The target, a bacterial thioredoxin-like fold domain-containing protein: MSSNNKSLDDYEVTMLVLDGCGHCADAKEKLKDRIASGKIKIGNLSNDESARKLAALHNVKGAPTLILKDKTTNFTEACNISPDGKRAVCKHNKVDL

The starting design, a 90-residue minibinder: DESKERFVVLIFVRVINKDGEERTYTIRAPMHDTDKSDEEIKEDIFDIVKDFLKEKGIDNVKLELFNVDIDKLKSAEPGSAVIIQVTIKQ

Here is the predicted structure of the unmutated complex.
């Protein structure tokens, strides 16, 4: 719907991961600065009930997955991480990480 | 590094008892066999869920919802993870 001119700071971002997931480990490494700064929060599906609820709410079918919540509109969607780790690619948005 | 070569299935099981109360469980299962039919895969997953619930003392279960992306399951790469959602009624 809206333009993809928004920046990462316009979103609350959660990366859904689980233990033993190699792609999750790769994504954490690629985005470690964003995780360290708190711009991306980690939700561990293996042991975190709120992360599991978030995955169920958004019909998440794989990990790693980014959940982007627009701080202004509260619109929330699950997104894929691009292979280079530089973008979140969603049904309605594309956001530089 | 052996973890990057494994395919992992995470099964979210939502159990609704006769009083309408909900309980949730999480099952972590490796899955390696991709040449089965869609129905065979679903039966295998449901069997895993039934065995798990039986260990928890939950018998006589009926499958209410089985939300799985079979194409993603069959095409899963080493290091990937697939999430399946199952709702059971007692």
């Amino acid at each position: 719907m809206s333009s993809n001119n928004k920046s990462l700071d316009d979103y609350e971002v959660t990366m859904l991961v689980l233990d033993g997931c190699g792609h999750c480990a790769d994504a954490k490494e690629k985005l470690k600065d964003r995780i360290a700064s708190g711009k991306i929060k980690i939700g561990n599906l293996s042991n975190d009930e709120s992360a599991r609820k978030l995955a169920a709410l958004h019909n998440v079918k794989g990990a790693p997955t980014l959940i982007l919540k627009d701080k202004t509109t509260n619109f929330t969607e699950a997104c894929n991480i691009s292979p280079d780790g530089k973008r979140a690619v969603c049904k309605h948005n594309k956001v530089d990480l | 590094d052996e973890s990057k070569e494994r395919f992992v299935v995470l099964i979210f099981v939502r159990v609704i008892n006769k009083d309408g109360e909900e309980r949730t469980y999480t099952i972590r299962a490796p899955m390696h066999d991709t040449d089965k039919s869609d129905e065979e895969i679903k039966e295998d997953i449901f069997d895993i869920v039934k065995d798990f619930l039986k260990e928890k003392g939950i018998d006589n279960v009926k499958l209410e919802l089985f939300n799985v992306d079979i194409d993603k399951l069959k095409s899963a790469e080493p290091g990937s993870a697939v999430i399946i959602q199952v709702t059971i009624k007692q």

The site on the target combines loops and helices. One stretch runs from Leu18 through Cys21 to His23. Leu45 and Ser46 lead into a helix bearing Glu49, Arg52, Lys53, Ala55 and Ala56, and a loop continues from Asn59 to Ala63. Every structure and binding effect described here is computed, and none is measured. Each trial swaps binder residues in the template, meaning the best design so far. The first template is the starting design, which the model cannot place on the target with confidence.

Trial 1 swaps glycine 79 to serine and alanine 81 to lysine, and as a result predicted affinity is lost. The first position lies in a loop, the second in the fourth strand. Neither design docks convincingly, so no contacts explain the loss, and the two swaps cannot be judged separately.

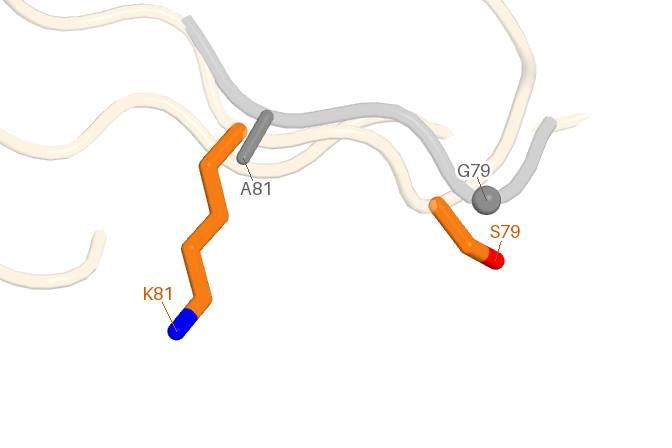
Glycine 79 to serine and alanine 81 to lysine, with the old binder laid onto the new pose, old side chains gray and new ones orange; target residues, blue in the close-ups, are too distant to appear. Dashes in these pictures mark polar contacts in a single prediction; a bond that most other predictions lack is treated as absent in the text.

Trial 2 swaps serine 80 to isoleucine and isoleucine 83 to threonine. From what the model says, the pair likely diminishes binding. The loop gains a hydrophobic side chain and the fourth strand loses one, but the placement stays too uncertain to interpret. The template is unchanged.

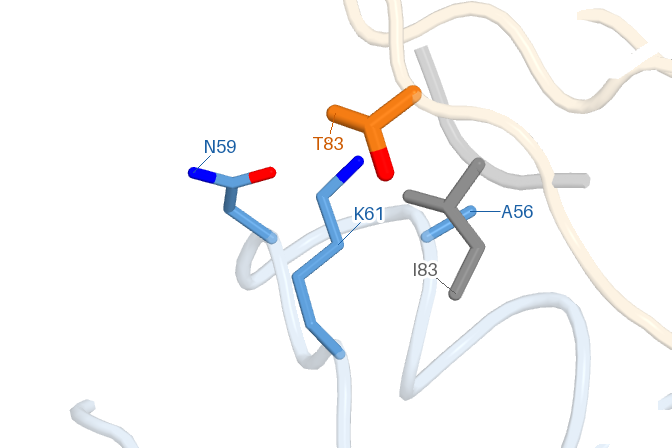
Isoleucine 83 to threonine, with the old binder laid onto the new pose, near the target's Ala56, Asn59 and Lys61.

Trial 3 swaps phenylalanine 12 to tryptophan, and the variant is predicted to perform worse against the target than the template. Enlarging this aromatic side chain on the first strand still yields no reliable pose, leaving no contacts to compare. Phe12 stays.

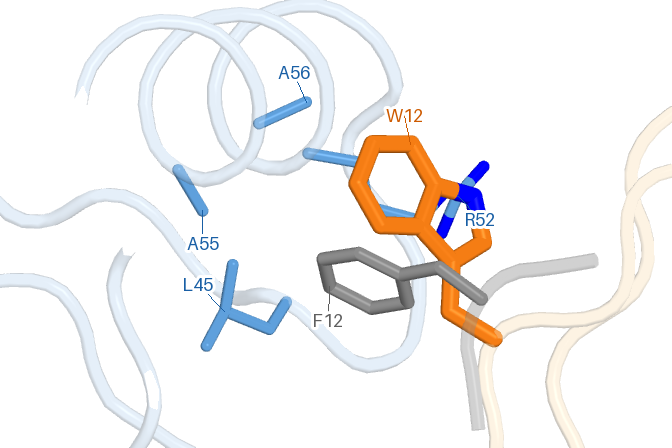
Phenylalanine 12 to tryptophan, with the target's Leu45, Arg52, Ala55 and Ala56.

Trial 4 swaps phenylalanine 12 to isoleucine, and the modelled complex appears far more stable than the template's. The binder now settles into a definite pose, in which Ile12 only grazes the target's Leu45, Arg52 and Ala55. Such light contact hardly explains the gain. Since both aromatic residues leave the pose unresolved, a plausible reading is that a ring gets in the way, while the smaller, strand-favoring isoleucine lets the surrounding surface meet the target. This variant becomes the template.

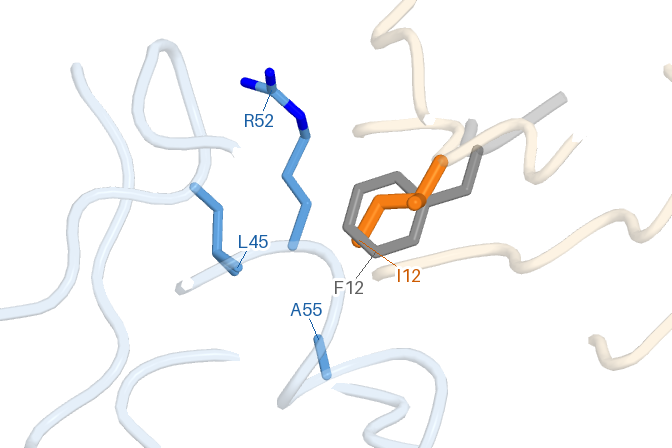
Phenylalanine 12 to isoleucine, with the target's Leu45, Arg52 and Ala55.

Trial 5 swaps glycine 79 to leucine, and as a result much of the predicted affinity is lost. In the template, this loop glycine forms backbone-to-backbone hydrogen bonds with the target's Gly22 and His23. With leucine, the whole pose becomes uncertain. Glycine can approach closely and adopt backbone angles that strain other residues, and the loop probably needs one or both abilities. Gly79 stays.

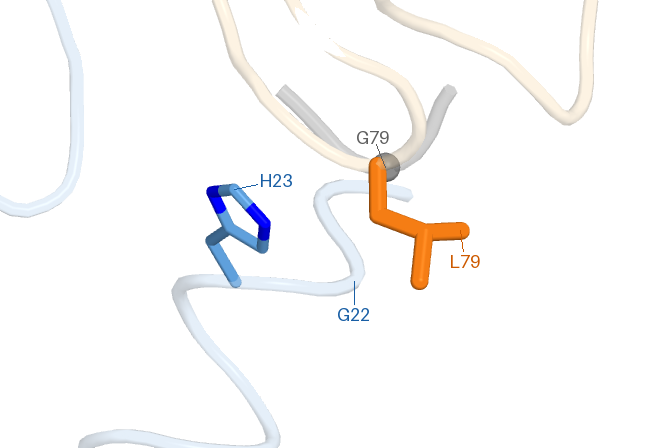
Glycine 79 to leucine, with the target's Gly22 and His23.

Trial 6 swaps alanine 81 to tryptophan, which the model says likely diminishes binding a great deal. Ala81 nestles against the target's Leu18, Cys21 and Ala63, and its backbone hydrogen-bonds to that of Ala63. With tryptophan there is no dependable docking. A space that suits a methyl group probably cannot take an indole ring without prying the backbones apart. Ala81 stays.

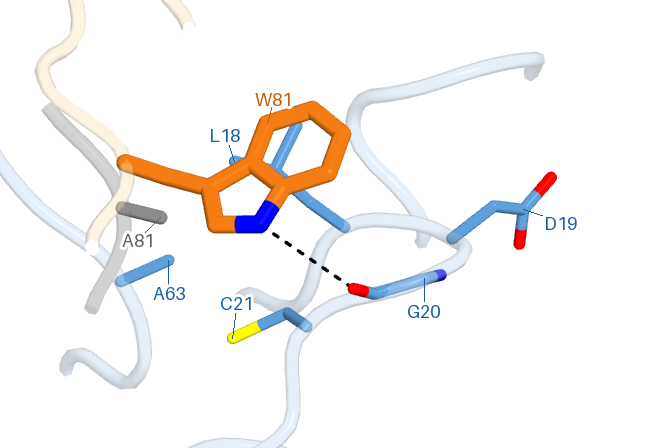
Alanine 81 to tryptophan, with the target's Leu18, Asp19, Gly20, Cys21 and Ala63.

Trial 7 swaps threonine 24 to tyrosine, and the variant is predicted to perform better than the template. Thr24, on the second strand, hydrogen-bonds to and rests against the target's Arg52 alone. Tyr24 spreads over Glu49, Arg52, Lys53 and Ala56, while its backbone hydrogen-bonds to Glu49 and Arg52. The binder's Arg23 also gains a salt bridge with Glu49. The broad ring seems well suited to covering the carbon stems of this helix's long charged side chains. Tyr24 joins the template.

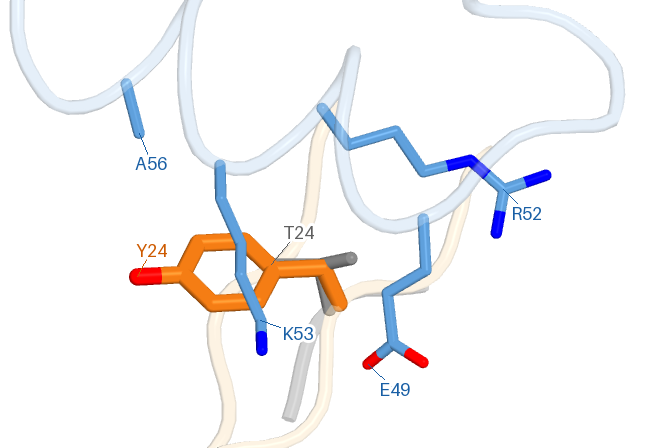
Threonine 24 to tyrosine, with the target's Glu49, Arg52, Lys53 and Ala56.

Trial 8 swaps arginine 28 to glutamine, and the modelled complex appears less stable than the template's. From the second strand, Arg28 hydrogen-bonds to the backbone of the target's Asp19, whereas glutamine only brushes that residue. Glutamine can donate hydrogen bonds too, but it is shorter and uncharged, which probably makes it a poorer partner here. Arg28 stays.

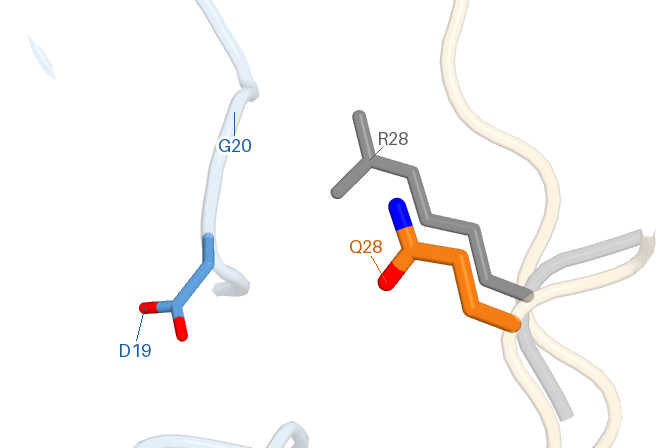
Arginine 28 to glutamine, with the target's Asp19 and Gly20.

Trial 9 swaps serine 80 to arginine, and predicted affinity drops sharply as a result. Ser80 makes only glancing contact with the target's His23, and arginine lies more fully against it, so the contacts do not explain the drop. A long charged side chain may be awkward between the binder's closely fitted Gly79 and Ala81. The swap is discarded.

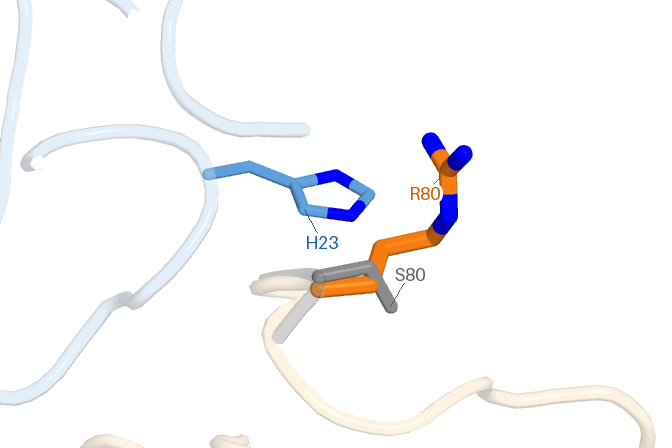
Serine 80 to arginine, with the target's His23.

Trial 10 swaps leucine 10 to lysine. According to the model, this likely weakens binding greatly. Leu10, on the first strand, touches both Leu18 and Leu45 of the target, while lysine keeps only Leu18. The binder's Val8 and Ala81 also lose Leu18, and Arg28 loses its hydrogen bond. In exchange, Ile12 presses on the target's Leu45 and Arg52, and the binder's Thr26 bonds to the Leu45 backbone. A charge placed in this hydrophobic cluster seems to shift the interface at a cost those gains cannot cover. Leu10 stays.

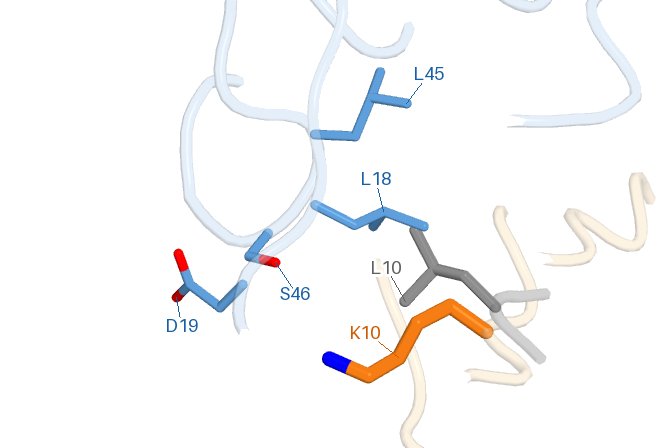
Leucine 10 to lysine, with the target's Leu18, Asp19, Leu45 and Ser46.

Trial 11 swaps arginine 23 to proline and arginine 28 to lysine, and the variant is predicted to perform far worse than the template. Pro23 gives up the salt bridge with the target's Glu49, and the binder's Ile83 loses contact with the target's Leu18. Lys28 preserves the hydrogen bond to the Asp19 backbone. Proline may disturb the second strand just beside Tyr24, but the pairing prevents assigning the loss to either swap. Neither is kept.

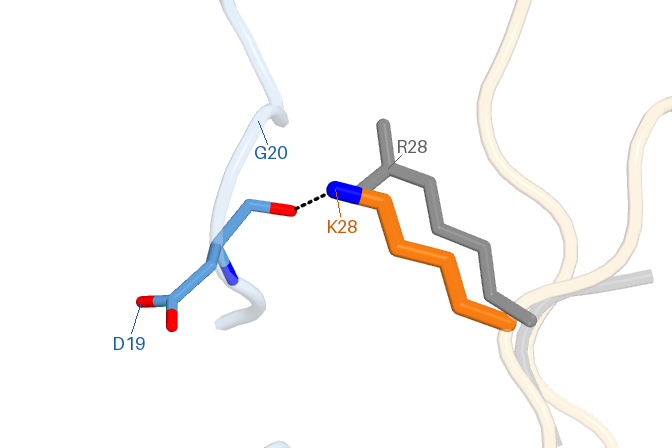
Arginine 28 to lysine, with the target's Asp19 and Gly20.

Trial 12 swaps arginine 28 to glutamate and aspartate 44 to isoleucine, and the modelled complex appears much less stable than the template's. Glu28 loses the hydrogen bond to the target's Asp19 backbone and brings a negative charge near that acidic residue. Position 44, in the binder's first helix, has no lasting target contact before or after. Glutamate is the likelier cause, although this trial does not isolate it. The template stands.

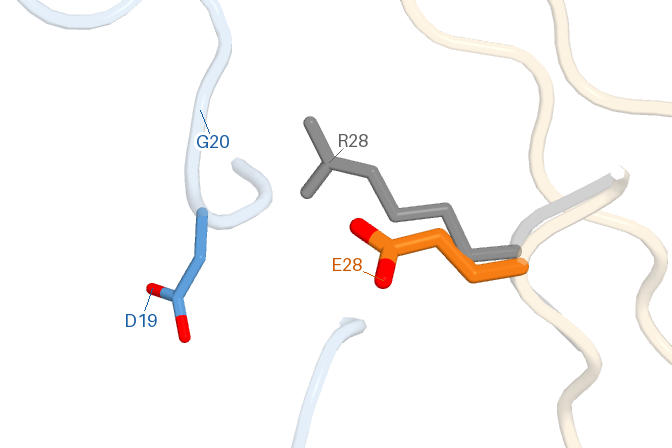
Arginine 28 to glutamate, with the target's Asp19 and Gly20.

Trial 13 swaps tyrosine 25 to leucine, and as a result predicted affinity is gained. Both residues merely skim the target's Arg52. Elsewhere, Ile12 comes to rest on Arg52, while the salt bridge from the binder's Arg23 to Glu49 disappears, so that bridge seems dispensable. The benefit is probably indirect, perhaps a change in how the second strand sits in the binder's own fold. Leu25 enters the template.

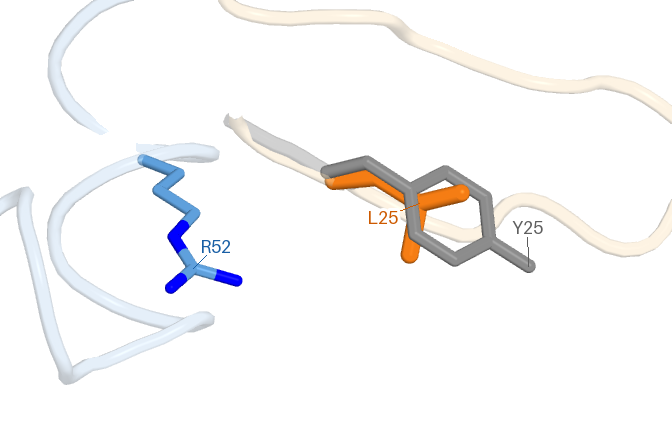
Tyrosine 25 to leucine, with the target's Arg52.

Trial 14 swaps arginine 28 to alanine, which by the model's account likely diminishes binding. The hydrogen bond to the target's Asp19 backbone goes, and alanine makes no persistent contact in its place. Together with the glutamine result, this suggests that the position needs a donor long enough to reach that loop. Arg28 is retained.

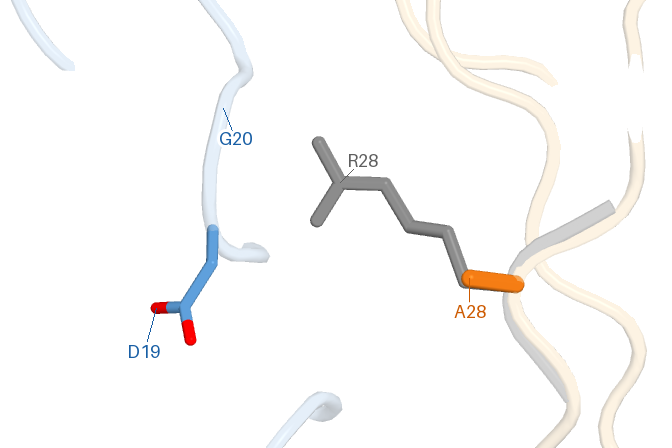
Arginine 28 to alanine, with the target's Asp19 and Gly20.

Trial 15 swaps isoleucine 83 to methionine, and the variant is predicted to perform far worse than the template. Ile83 lies against the target's Leu45, Lys61 and Gly62, pairing its backbone with that of Lys61. Methionine keeps all this and also reaches Val60 and Ala63. However, the binder's Ile12 loses its packing on the target's Arg52, and Thr26 loses its hydrogen bond to it. The longer, more flexible side chain may seat the sheet less well despite touching more of the target. Ile83 stays.

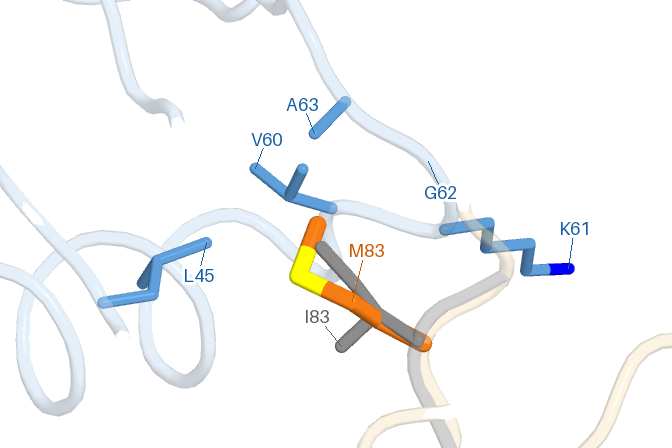
Isoleucine 83 to methionine, with the target's Leu45, Val60, Lys61, Gly62 and Ala63.

Trial 16 swaps threonine 26 to proline and aspartate 59 to lysine, and the modelled complex appears more stable than the template's. Pro26, in the second strand, still leans on the target's Arg52 but lacks threonine's hydrogen bond. Binder position 59, in a loop, stays clear of the target. The binder's Asp69 gains a salt bridge with the target's Lys61 and Ile83 picks up Val60, while Tyr24 stops packing on Glu49 and Gln85 loses a hydrogen bond to the Ala55 backbone. The binder may be settling toward the Lys61 loop, though neither swap can be credited alone. Both go into the template.

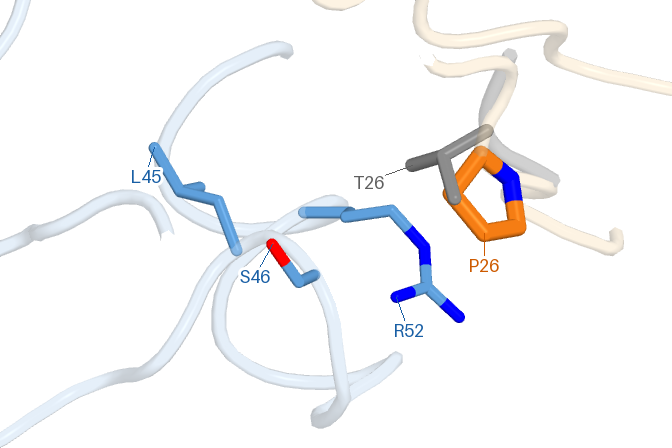
Threonine 26 to proline, with the target's Leu45, Ser46 and Arg52.

Trial 17 swaps glutamate 55 to arginine, and predicted affinity is essentially neither gained nor lost. Neither side chain engages the target from this spot on the binder's first helix, which probably explains why reversing the charge matters so little. The template keeps Glu55.

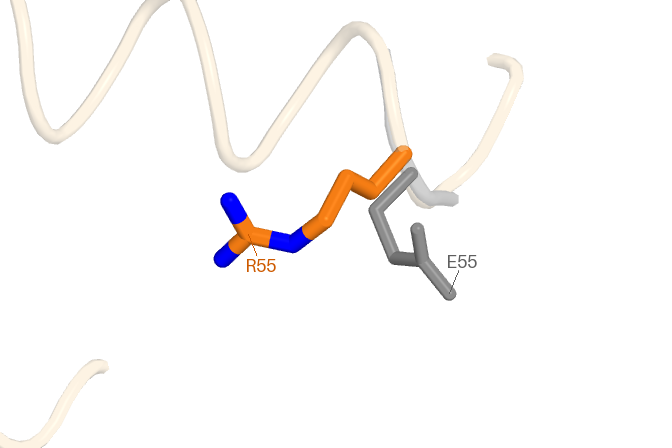
Glutamate 55 to arginine, with no target residue close enough to draw.

Trial 18 swaps aspartate 44 to isoleucine on its own, and the model says this likely has little or no effect on binding. The position again stays away from the target. That points further to Glu28 as the source of the loss in trial 12, although the template has changed since. Asp44 stays.

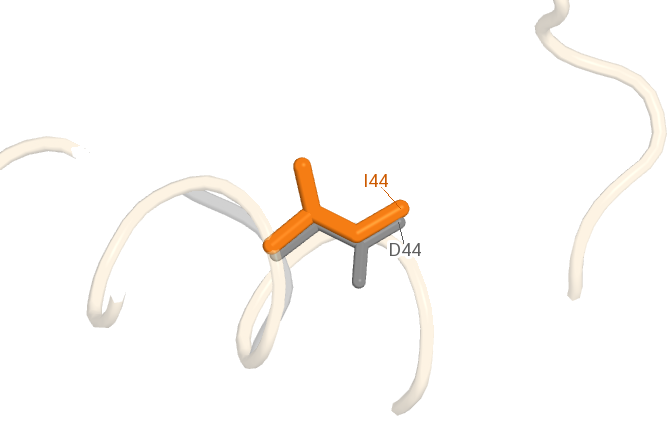
Aspartate 44 to isoleucine, with no target residue near enough to show.

Trial 19 swaps leucine 10 to arginine and arginine 23 to asparagine, and the variant is predicted to perform worse than the template. Arg10 keeps contact with the target's Leu18 and hydrogen-bonds to Ser46, but lets go of Leu45. As with Lys10, the binder's Val8 and Ala81 lose Leu18, and Arg28 loses its bond to Asp19. Position 23 only grazes the target's Glu49 either way. The repeated pattern implicates the charge at position 10, though Asn23 may contribute. Neither swap is kept.

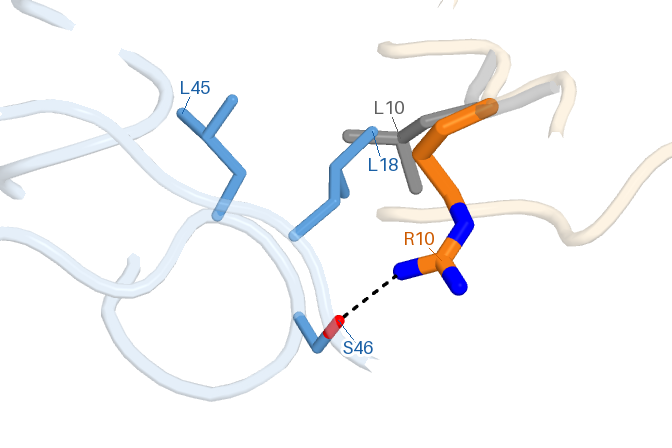
Leucine 10 to arginine, with the target's Leu18, Leu45 and Ser46.

The best design overall is the template from trial 16, which differs from the start by Ile12, Tyr24, Leu25, Pro26 and Lys59. Its interface is modelled with confidence, and it is predicted to bind far better than the starting design.

Its sequence: DESKERFVVLIIVRVINKDGEERYLPIRAPMHDTDKSDEEIKEDIFDIVKDFLKEKGIKNVKLELFNVDIDKLKSAEPGSAVIIQVTIKQ

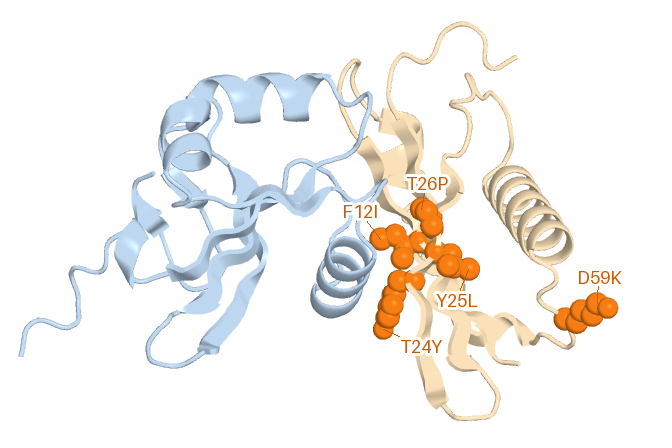
The whole final complex, with the target pale blue, the binder pale orange and the side chains that differ from the start as orange spheres.

For this target, the predictions favor a sheet face with compact hydrophobic side chains and closely paired backbone. The binder's Val8, Leu10, Ala81 and Ile83 cover the target's Leu18 and Leu45, while Gly79, Ala81 and Ile83 bond backbone to backbone with its Gly22 and His23, Ala63 and Lys61, respectively. Along the target's helix, the predictions favor isoleucine at binder position 12 and a broad tyrosine ring at 24, with Pro26 also against Arg52 and Leu25 helping indirectly. At the edges, they favor a long, positively charged donor at 28 for the target's Asp19 backbone. The binder's Asn67 and Asp69 add polar links to the target's Asn59 and Lys61, though neither is tested by a swap.

The predictions argue against aromatic rings at binder position 12, bulk at 79 to 81, methionine at 83, a positive charge at 10, and short or acidic side chains at 28. The swaps at binder positions 44 and 55, away from the interface, offer no expected gain.